Q: The target is an AP2 domain-containing protein from Micromonospora, and the binder is an antibody Fv with a heavy and a light chain. Here are the two starting sequences, with residues numbered sequentially along each chain.

Target: MRIERHWWNGDRSLRGRRDVYIRTDGQRWEVEAQTGGIAGRSKLHPCPGRASAEILADAWRGGRPEWREVVA

Starting design: VH: EVQLVESGGGLVQPGGSLRLSCAASGFTIEDYYIHWVRQAPGKGLEWVAYIDTEIGLISYADSVKGRFTISADTSKNTAYLQMNSLRAEDTAVYYCARSIAERVGGKIRYTLSSMAYWGQGTLVTVSS VL: DIQMTQSPSSLSASVGDRVTITCRASQSISDYLAWYQQKPGKAPKLLIYSADNLQSGVPSRFSGSRSGTDFTLTISSLQPEDFATYYCQQGSSSPFTFGQGTKVEIK

Structure prediction before any mutation:
């Protein structure tokens, strides 16, 4: 599944880094909540569609402005 | 050793309330999804609710929405199911269950929906 | 809600038989499907997750497969301890619905 959207909290520490991804293959949608970078741990939340994935990704970020979107 | 122990079941009249507890040991509930699943006597499994305590995600089956409340106390490593306005059709054994964790390419992934560990269940009987 | 249609609802088999249980989802669930075994008076036990991954400690005679929205649990050579009820469960979206179960009985 491809990355549709990606944010991170700007924390460069190994344990403080948080990333949120929206992933899709066009029909399935997932939110990945990652702790500790790509080598850390993650939670996977299937979503029924894009709108649900966007809402969940925002909730995971807690609406906090310090999160940065990674633009492709 | 991973363990989940349910308690709080019993006999209650229709319209009554009960609070179930799911005491967890051998893991930290913040890292996993915790589910409640019930089984009426002689019937199949019915998913009831889940909670993710890290960001406060909660979802309920339509059959219990508005009557049941899932919660957790992370300091006690315990999840709860508050059941209000109980009906005869809520009679069941109630299980709590923990999501799976798997290692993929050196990363640990916690998947919401597959339930690797289950408690022994607690019986709730709703009858006049 | 995603409906999970499990078949057969029961079957009779002998020790050593190859047993196949099927589960159909009412819409795409990708590979988000689990299989559970339940014996009377006991909690369910996870056998297969993500359609075809064997859970740790589960004997290799159990296997899972997927074809589109059709999922299959196979027991290659039925053992005495395998007489139980089996459930599929979709994990794609809440509510995480179960199939109605398949009771495997001794013939």
């Amino acid at each position: 599944m491809r990355i549709e959207r990606h944010w991170w909290n700007g924390d460069r520490s190994l344990r403080g880094r948080r990333d949120v991804y929206i992933r899709t293959d066009g029909q399935r949608w997932e939110v990945e909540a990652q702790t500790g970078g790509i080598a850390g741990r993650s939670k996977l939340h299937p979503c029924p569609g894009r709108a649900s994935a966007e809402i969940l990704a925002d909730a995971w970020r807690g609406g906090r402005p310090e999160w940065r979107e990674v633009v492709a | 050793e991973v363990q989940l122990v349910e308690s709080g079941g019993g006999l209650v009249q229709p319209g009554g309330s009960l609070r179930l507890s799911c005491a967890a040991s051998g893991f930290t509930i913040e890292d996993y999804y915790i589910h409640w699943v019930r089984q009426a006597p002689g019937k199949g499994l019915e998913w009831v609710a889940y909670i993710d305590t890290e960001i406060g995600l909660i979802s309920y089956a339509d059959s219990v929405k508005g009557r049941f409340t899932i919660s957790a106390d992370t300091s006690k490593n315990t999840a709860y199911l508050q059941m209000n306005s109980l009906r005869a059709e809520d009679t069941a054994v109630y299980y709590c269950a923990r999501s799976i964790a798997e290692r993929v390419g050196g990363k640990i992934r916690y998947t919401l929906s597959s339930m690797a560990y289950w408690g022994q269940g607690t019986l709730v009987t709703v009858s006049s | 809600d995603i409906q999970m249609t499990q078949s057969p609802s029961s079957l009779s088999a002998s020790v050593g038989d190859r047993v196949t249980i099927t589960c159909r989802a009412s819409q795409s669930i990708s590979d988000y499907l689990a299989w559970y075994q339940q014996k009377p008076g006991k909690a369910p036990k996870l056998l297969i997750y993500s359609a075809d991954n064997l859970q740790s400690g589960v004997p290799s005679r159990f296997s899972g497969s997927r074809s589109g929205t059709d999922f299959t649990l196979t027991i290659s050579s039925l053992q005495p301890e395998d007489f139980a009820t089996y459930y599929c469960q979709q994990g794609s979206s809440s509510p995480f619905t179960f199939g109605q179960g398949t009771k495997v009985e001794i013939k």

Where does the antibody sit?

A: Mostly on the target strand running from R41 to P46. The heavy chain lines up along it: its CDR-H3 pairs backbone to backbone with S42 and L44, while heavy D31, D52 and E54 form salt bridges with the basic R41 and K43. CDR-H2 also reaches the helix residues L56 and W60. The light chain covers an edge formed by R28, E30 and P46. Structures and binding outcomes alike are computed here; nothing is measured.

Q: Take light S92R first. How does this CDR-L3 mutation change predicted binding?

A: In the parent, which is the starting design for now, S92 makes only marginal contact with the target's P46 and C47. The mutation is predicted to leave binding about as it is, so the parent stays. R92 does gain hydrogen bonds to the backbone of C47 and P48 and rests against P48. These extra contacts bring no visible benefit, and the model doesn't show why.

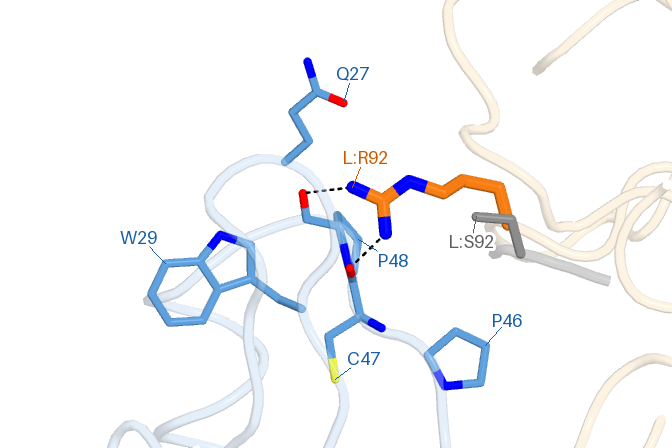
Light S92R near target residues P46, C47 and P48, with the old side chain in gray, the new one in orange and the target in blue. Throughout, dashed lines are the polar contacts of just the one model drawn; a bond that most other predictions lack is treated as absent in the text.

Q: What is the net effect when the parent is altered to light S30Y, in CDR-L1?

A: S30 hydrogen-bonds to the target's R28 and lies against it. The computed result is a net gain in binding, and the variant becomes the new parent. Y30 touches both Q27 and R28, and its side chain hydrogen-bonds to the backbone of Q27. A likely reason is size: the tyrosine covers more of this loop than serine can.

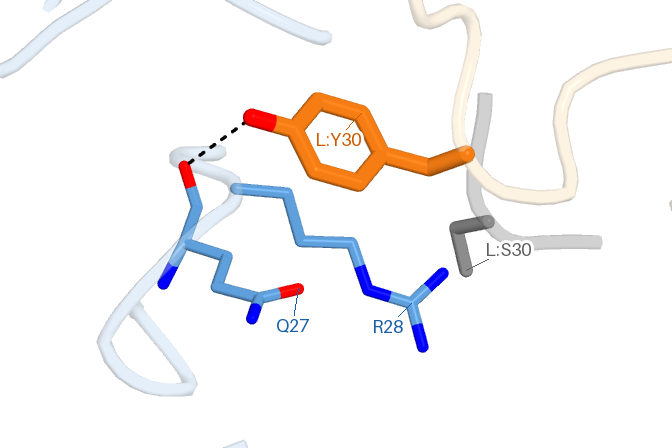
Light S30Y beside target residues Q27 and R28.

Q: Does heavy L57T, in CDR-H2, gain or lose affinity compared with that parent?

A: L57 makes nonpolar contact with the target's L56 and also touches H45. The variant is predicted to lose affinity, and the parent is kept. The model finds no dependable placement for T57, so no new contacts can be read. Threonine is smaller and more polar, which probably makes it a weaker partner for L56.

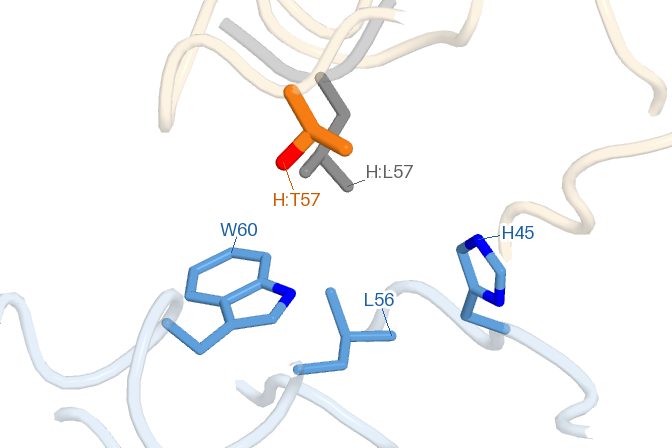
Heavy L57T near target residues H45, L56 and W60.

Q: Next come two mutations together, heavy Y33A + heavy L112R. How do they change binding?

A: Y33, in CDR-H1, lies against the target's K43 and H45. L112, in CDR-H3, pairs through its backbone with L44 and contacts H45 and P46. The pair is predicted to erode binding, so the parent is unchanged. Neither new residue is placed reliably. Losing an aromatic ring and putting a charge in a nonpolar spot could both hurt, but this variant can't separate them.

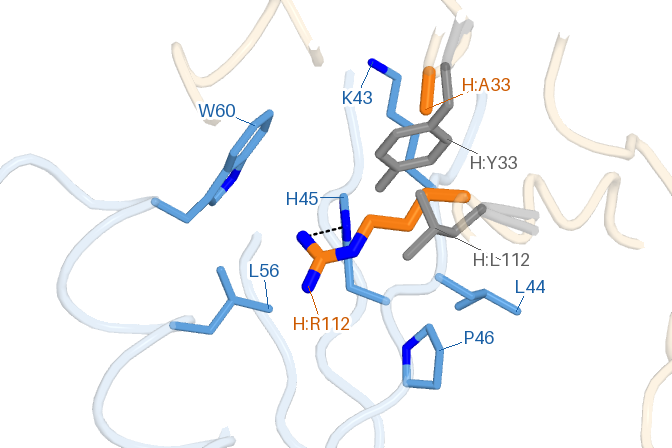
Heavy Y33A and heavy L112R near target residues K43, L44, H45 and P46.

Q: What is the net effect of light Y32R, in CDR-L1?

A: Y32 hydrogen-bonds to the target's E30 and touches R28 and P46. The model expects a net loss in binding, and the parent remains. It gives no trustworthy position for R32. On charge alone, arginine might seem to suit E30, but R28 is close by, and the tyrosine ring is gone.

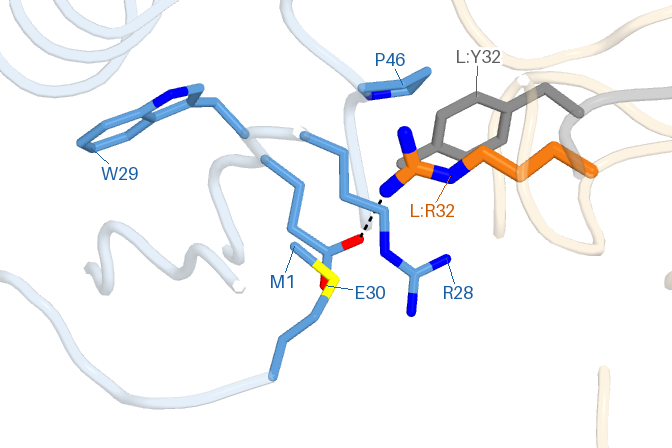
Light Y32R near target residues R28, W29, E30 and P46.

Q: And heavy Y110V, in CDR-H3: does it gain or lose affinity?

A: Y110 pairs through its backbone with the target's S42 and L44, while its side chain lies against R41. The variant is predicted to gain affinity by a large margin, and it becomes the new parent. V110 keeps both backbone pairings and touches K43 as well as R41. Neighbouring heavy T111 now contacts L44, though light Y32 no longer rests against E30. Perhaps the smaller nonpolar side chain simply fits better beside the strand.

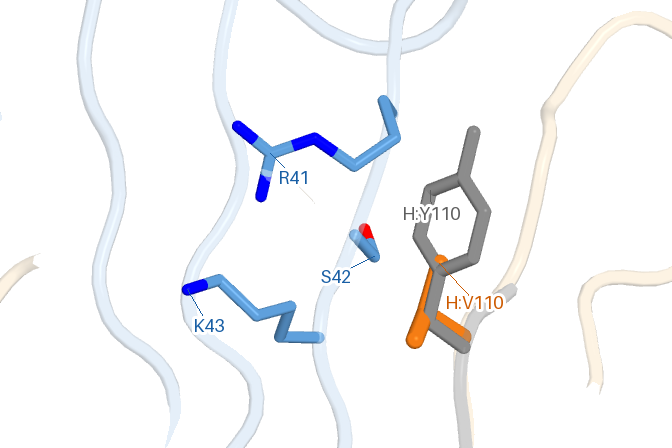
Heavy Y110V beside target residues R41, S42 and K43.

Q: How does light G91P, in CDR-L3, change binding on this parent?

A: G91 only grazes the target's P46. The mutation is predicted to erode binding severely, so the parent stands. P91 grazes P46 just as before, but contacts fade on the heavy chain: E54 with W60, I108 with G40, and V110 with R41. Proline is much more rigid than glycine and may disturb the loop, though the contacts don't show how that would reach the heavy chain.

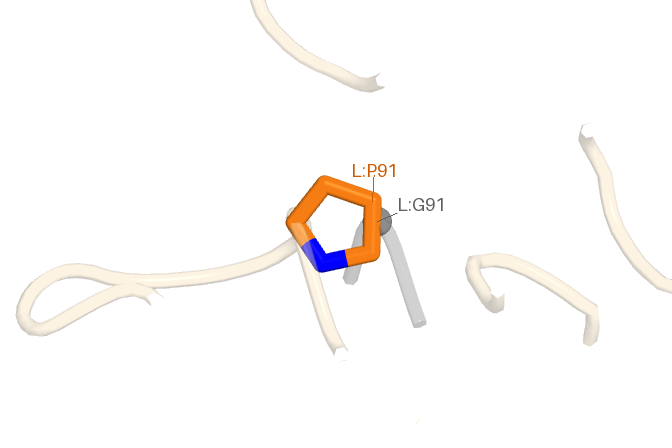
Light G91P, where no target residue is close enough to be drawn.

Q: What is the net effect of heavy D31I + light Y30S?

A: Heavy D31 forms a salt bridge with the target's R41. Light Y30 touches Q27 and R28 and hydrogen-bonds to the backbone of Q27. The prediction is a large net loss in binding, and the parent is retained. I31 still touches R41 but can't form the salt bridge, while S30 reaches only R28. Since S30Y on its own was a gain, undoing it may account for part of the loss; the share due to D31I stays unknown.

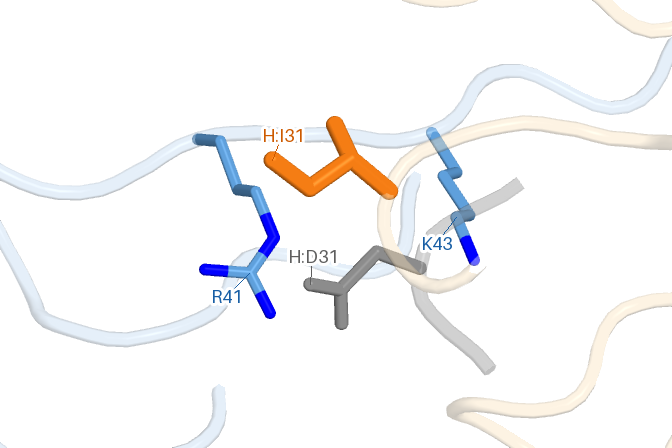
Heavy D31I near target residues R41 and K43.

Q: Does light Y32M gain or lose affinity?

A: In this parent Y32 hydrogen-bonds to the target's E30 and contacts R28 and P46. The variant is expected to lose affinity, so the parent doesn't change. M32 keeps only the contact with P46. Methionine is nonpolar, so it can't replace the hydrogen bond to E30.

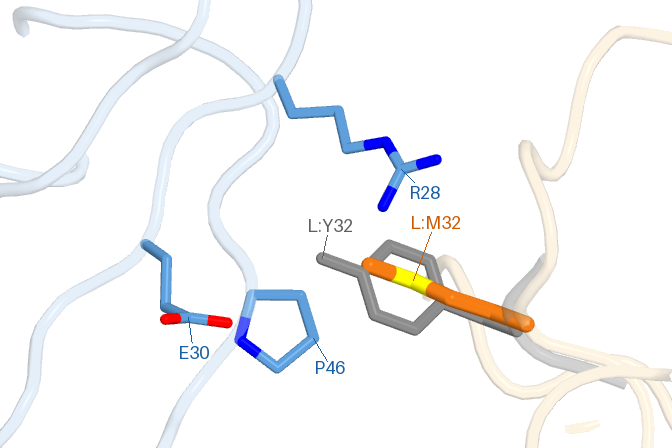
Light Y32M near target residues R28, E30 and P46.

Q: Light Y32R was modelled before heavy Y110V came in. How does it change binding on the present parent?

A: The tyrosine's contacts are the ones just described, with E30, R28 and P46. Again the mutation is predicted to erode binding, and the parent is kept. This time R32 has a clear position: it touches P46 and hydrogen-bonds to the backbone of W29, but not to E30. That new bond doesn't seem to make up for the tyrosine, which offers both a ring and a polar group.

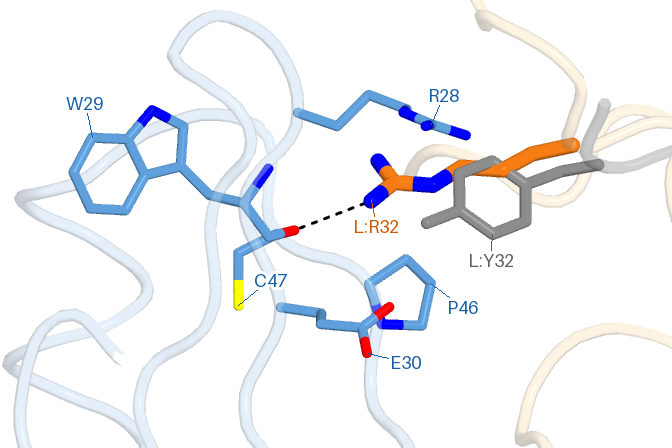
Light Y32R, on the later parent, near target residues R28, W29, E30 and P46.

Q: What is the net effect of heavy I108T + light S92R?

A: Heavy I108, in CDR-H3, pairs through its backbone with the target's G40 and S42 and touches R41. Light S92 hardly meets P46. The model gives a net gain in binding, and this double variant becomes the new parent. T108 keeps all the contacts of I108, and R92 hydrogen-bonds to the backbone of C47. S92R alone made no difference on the starting design, but I108T is never modelled alone, so the gain belongs to the pair.

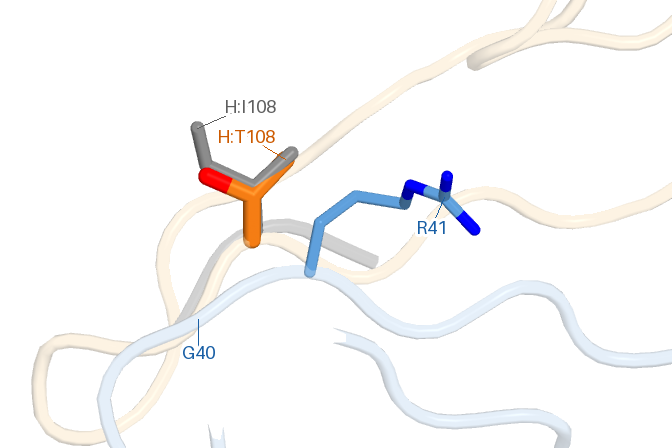
Heavy I108T near target residues G40 and R41.

Q: Does heavy K107R, in CDR-H3, gain or lose affinity?

A: K107 forms a salt bridge with the target's E32, hydrogen-bonds to Q34 and lies against I38, with the like-charged R23 nearby. The prediction is neither: affinity is conserved, and the parent stays. R107 keeps the contacts with Q34 and I38, though the salt bridge no longer appears. Both side chains are long and positively charged, which fits the small effect.

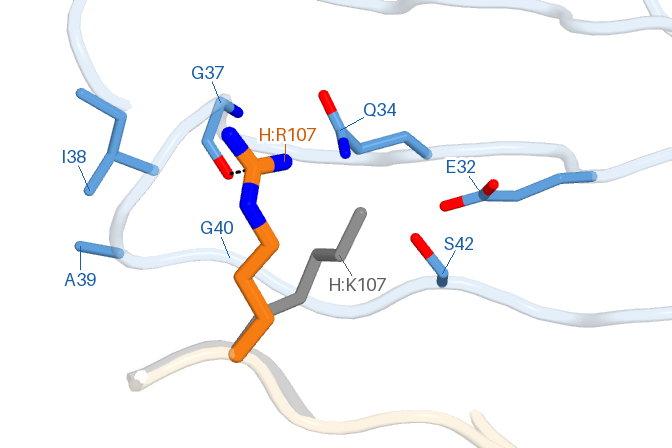
Heavy K107R near target residues E32, Q34 and I38.

Q: How does heavy I58K, in CDR-H2, change binding?

A: I58 has no steady contact with the target. Even so, the mutation is predicted to erode binding, and the parent is unchanged. K58 makes no steady contact either, and the only difference listed is that heavy K107 no longer touches I38. The contacts don't explain the loss.

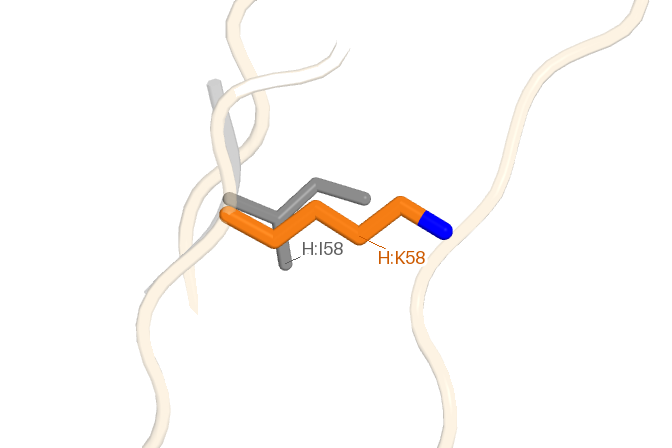
Heavy I58K, where no target residue is close enough to be drawn.

Q: What is the net effect of heavy L112K?

A: L112 pairs through its backbone with the target's L44 and makes nonpolar contact with H45 and P46. The computed outcome is a large net loss in binding, so the parent remains. K112 touches only H45, and the backbone pairing disappears. A charged side chain is probably a poor replacement for leucine here.

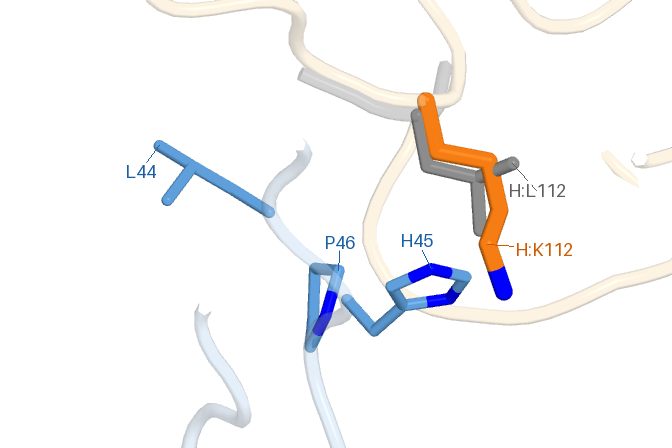
Heavy L112K near target residues L44, H45 and P46.

Q: Does heavy T108P + heavy V110T gain or lose affinity?

A: T108 pairs through its backbone with the target's G40 and S42. V110 does so with S42 and L44, and its side chain touches R41 and K43. The variant is predicted to lose affinity, and the parent is kept. P108 loses the pairing with G40, T110 loses its contact with R41, and the salt bridge between heavy K107 and E32 goes too. Proline's reduced capacity for backbone hydrogen bonding may contribute, but the two mutations aren't separated.

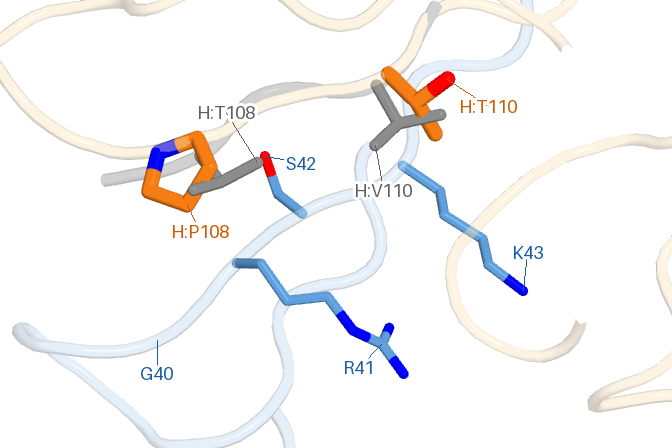
Heavy T108P and heavy V110T beside target residues G40, R41, S42 and K43.

Q: How does heavy Y50R, in CDR-H2, change binding?

A: Y50 lies against the target's H45. The mutation is predicted to erode binding, so the parent stands. R50 scarcely meets H45, and contacts from heavy D31 to R41 and from heavy K107 to I38 are lost. The likely cost is the aromatic ring that covered H45.

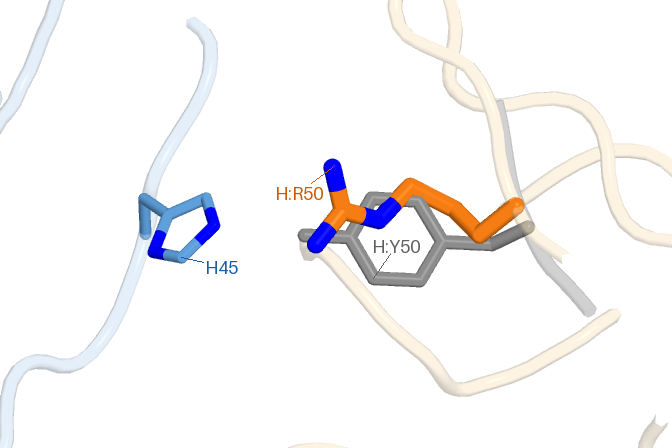
Heavy Y50R near target residue H45.

Q: What is the net effect of heavy E30R + heavy K107G?

A: Heavy E30, in CDR-H1, hydrogen-bonds to the target's K43 through its backbone. K107 reaches E32, Q34 and I38. The model shows no net effect, and the parent is retained. R30 keeps its backbone bond, which doesn't depend on the side chain. G107 gives up the salt bridge and the hydrogen bond. Either those contacts count for little or the other mutation offsets their loss; the pair can't say which.

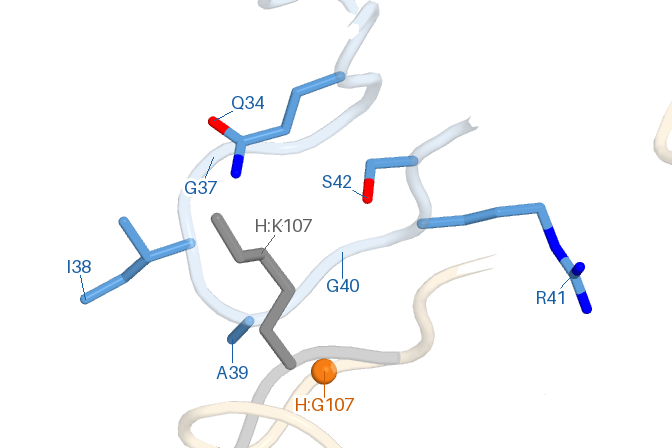
Heavy K107G near target residues Q34, I38 and G40.

Q: Does heavy Y33E gain or lose affinity?

A: Y33 lies against the target's K43, and its side chain hydrogen-bonds to the backbone of L44. The variant is predicted to lose a great deal of affinity, so the parent stays. E33 hydrogen-bonds to H45 instead. A negative charge near K43 sounds favourable, but it evidently doesn't replace the tyrosine's ring and the contacts that go with it.

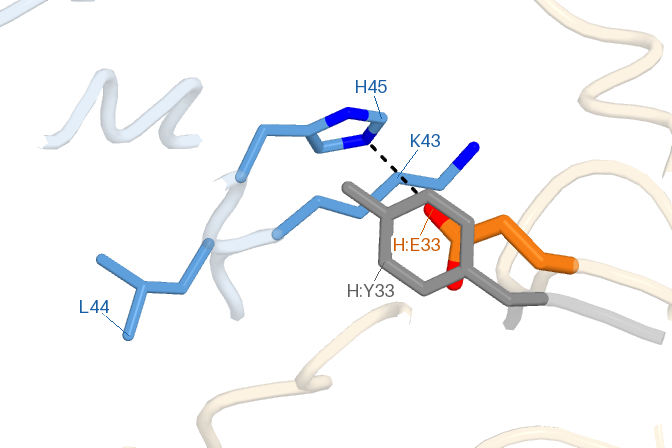
Heavy Y33E near target residues K43, L44 and H45.

Q: Which design is the overall best, then?

A: The parent that carries heavy I108T + heavy Y110V + light S30Y + light S92R. It is predicted to bind far better than the starting design, though whether it really binds is unknown.

Final design: VH: EVQLVESGGGLVQPGGSLRLSCAASGFTIEDYYIHWVRQAPGKGLEWVAYIDTEIGLISYADSVKGRFTISADTSKNTAYLQMNSLRAEDTAVYYCARSIAERVGGKTRVTLSSMAYWGQGTLVTVSS VL: DIQMTQSPSSLSASVGDRVTITCRASQSIYDYLAWYQQKPGKAPKLLIYSADNLQSGVPSRFSGSRSGTDFTLTISSLQPEDFATYYCQQGRSSPFTFGQGTKVEIK

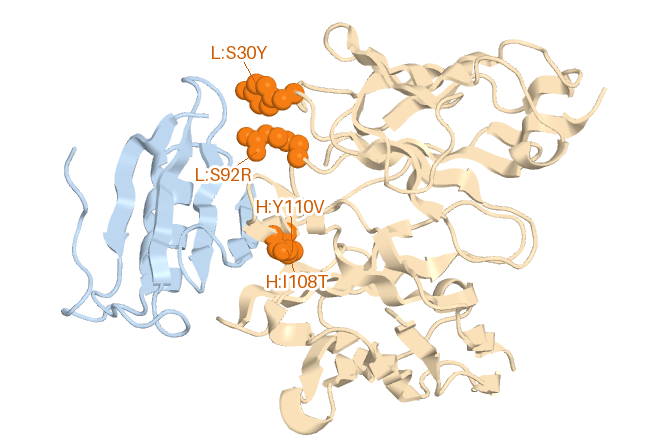
The whole final complex, with the target in pale blue, the binder in pale orange and the side chains that differ from the start as orange spheres.

Q: What does this target want from a binder?

A: The predictions favor a heavy chain that runs along the strand from R41 to P46. In CDR-H3, position 110 favors a compact nonpolar side chain: valine far outdoes tyrosine, and threonine appears only in a losing pair. Position 112 favors leucine; lysine costs a lot, and arginine sits in another losing pair. Proline at 108 is suspect, again only from a pair.

Around K43 and H45, heavy 33 and 50 favor tyrosine. Glutamate at 33 and arginine at 50 both lose. Heavy 57 favors leucine over threonine, facing L56. The basic R41 and K43 invite acidic partners, and heavy D31, D52 and E54 fill that role, although only D31 is ever changed, and then in a pair.

On the light chain, position 32 favors tyrosine, which serves E30 and P46 together; methionine and arginine both fall short. Position 30 favors tyrosine over serine. Arginine at 92 is harmless alone and part of a winning pair.

Heavy 107 looks forgiving, since arginine matches lysine there. The predictions also warn against changing residues merely because they touch little: proline at light 91 and lysine at heavy 58 both lose, for reasons the contacts don't make clear.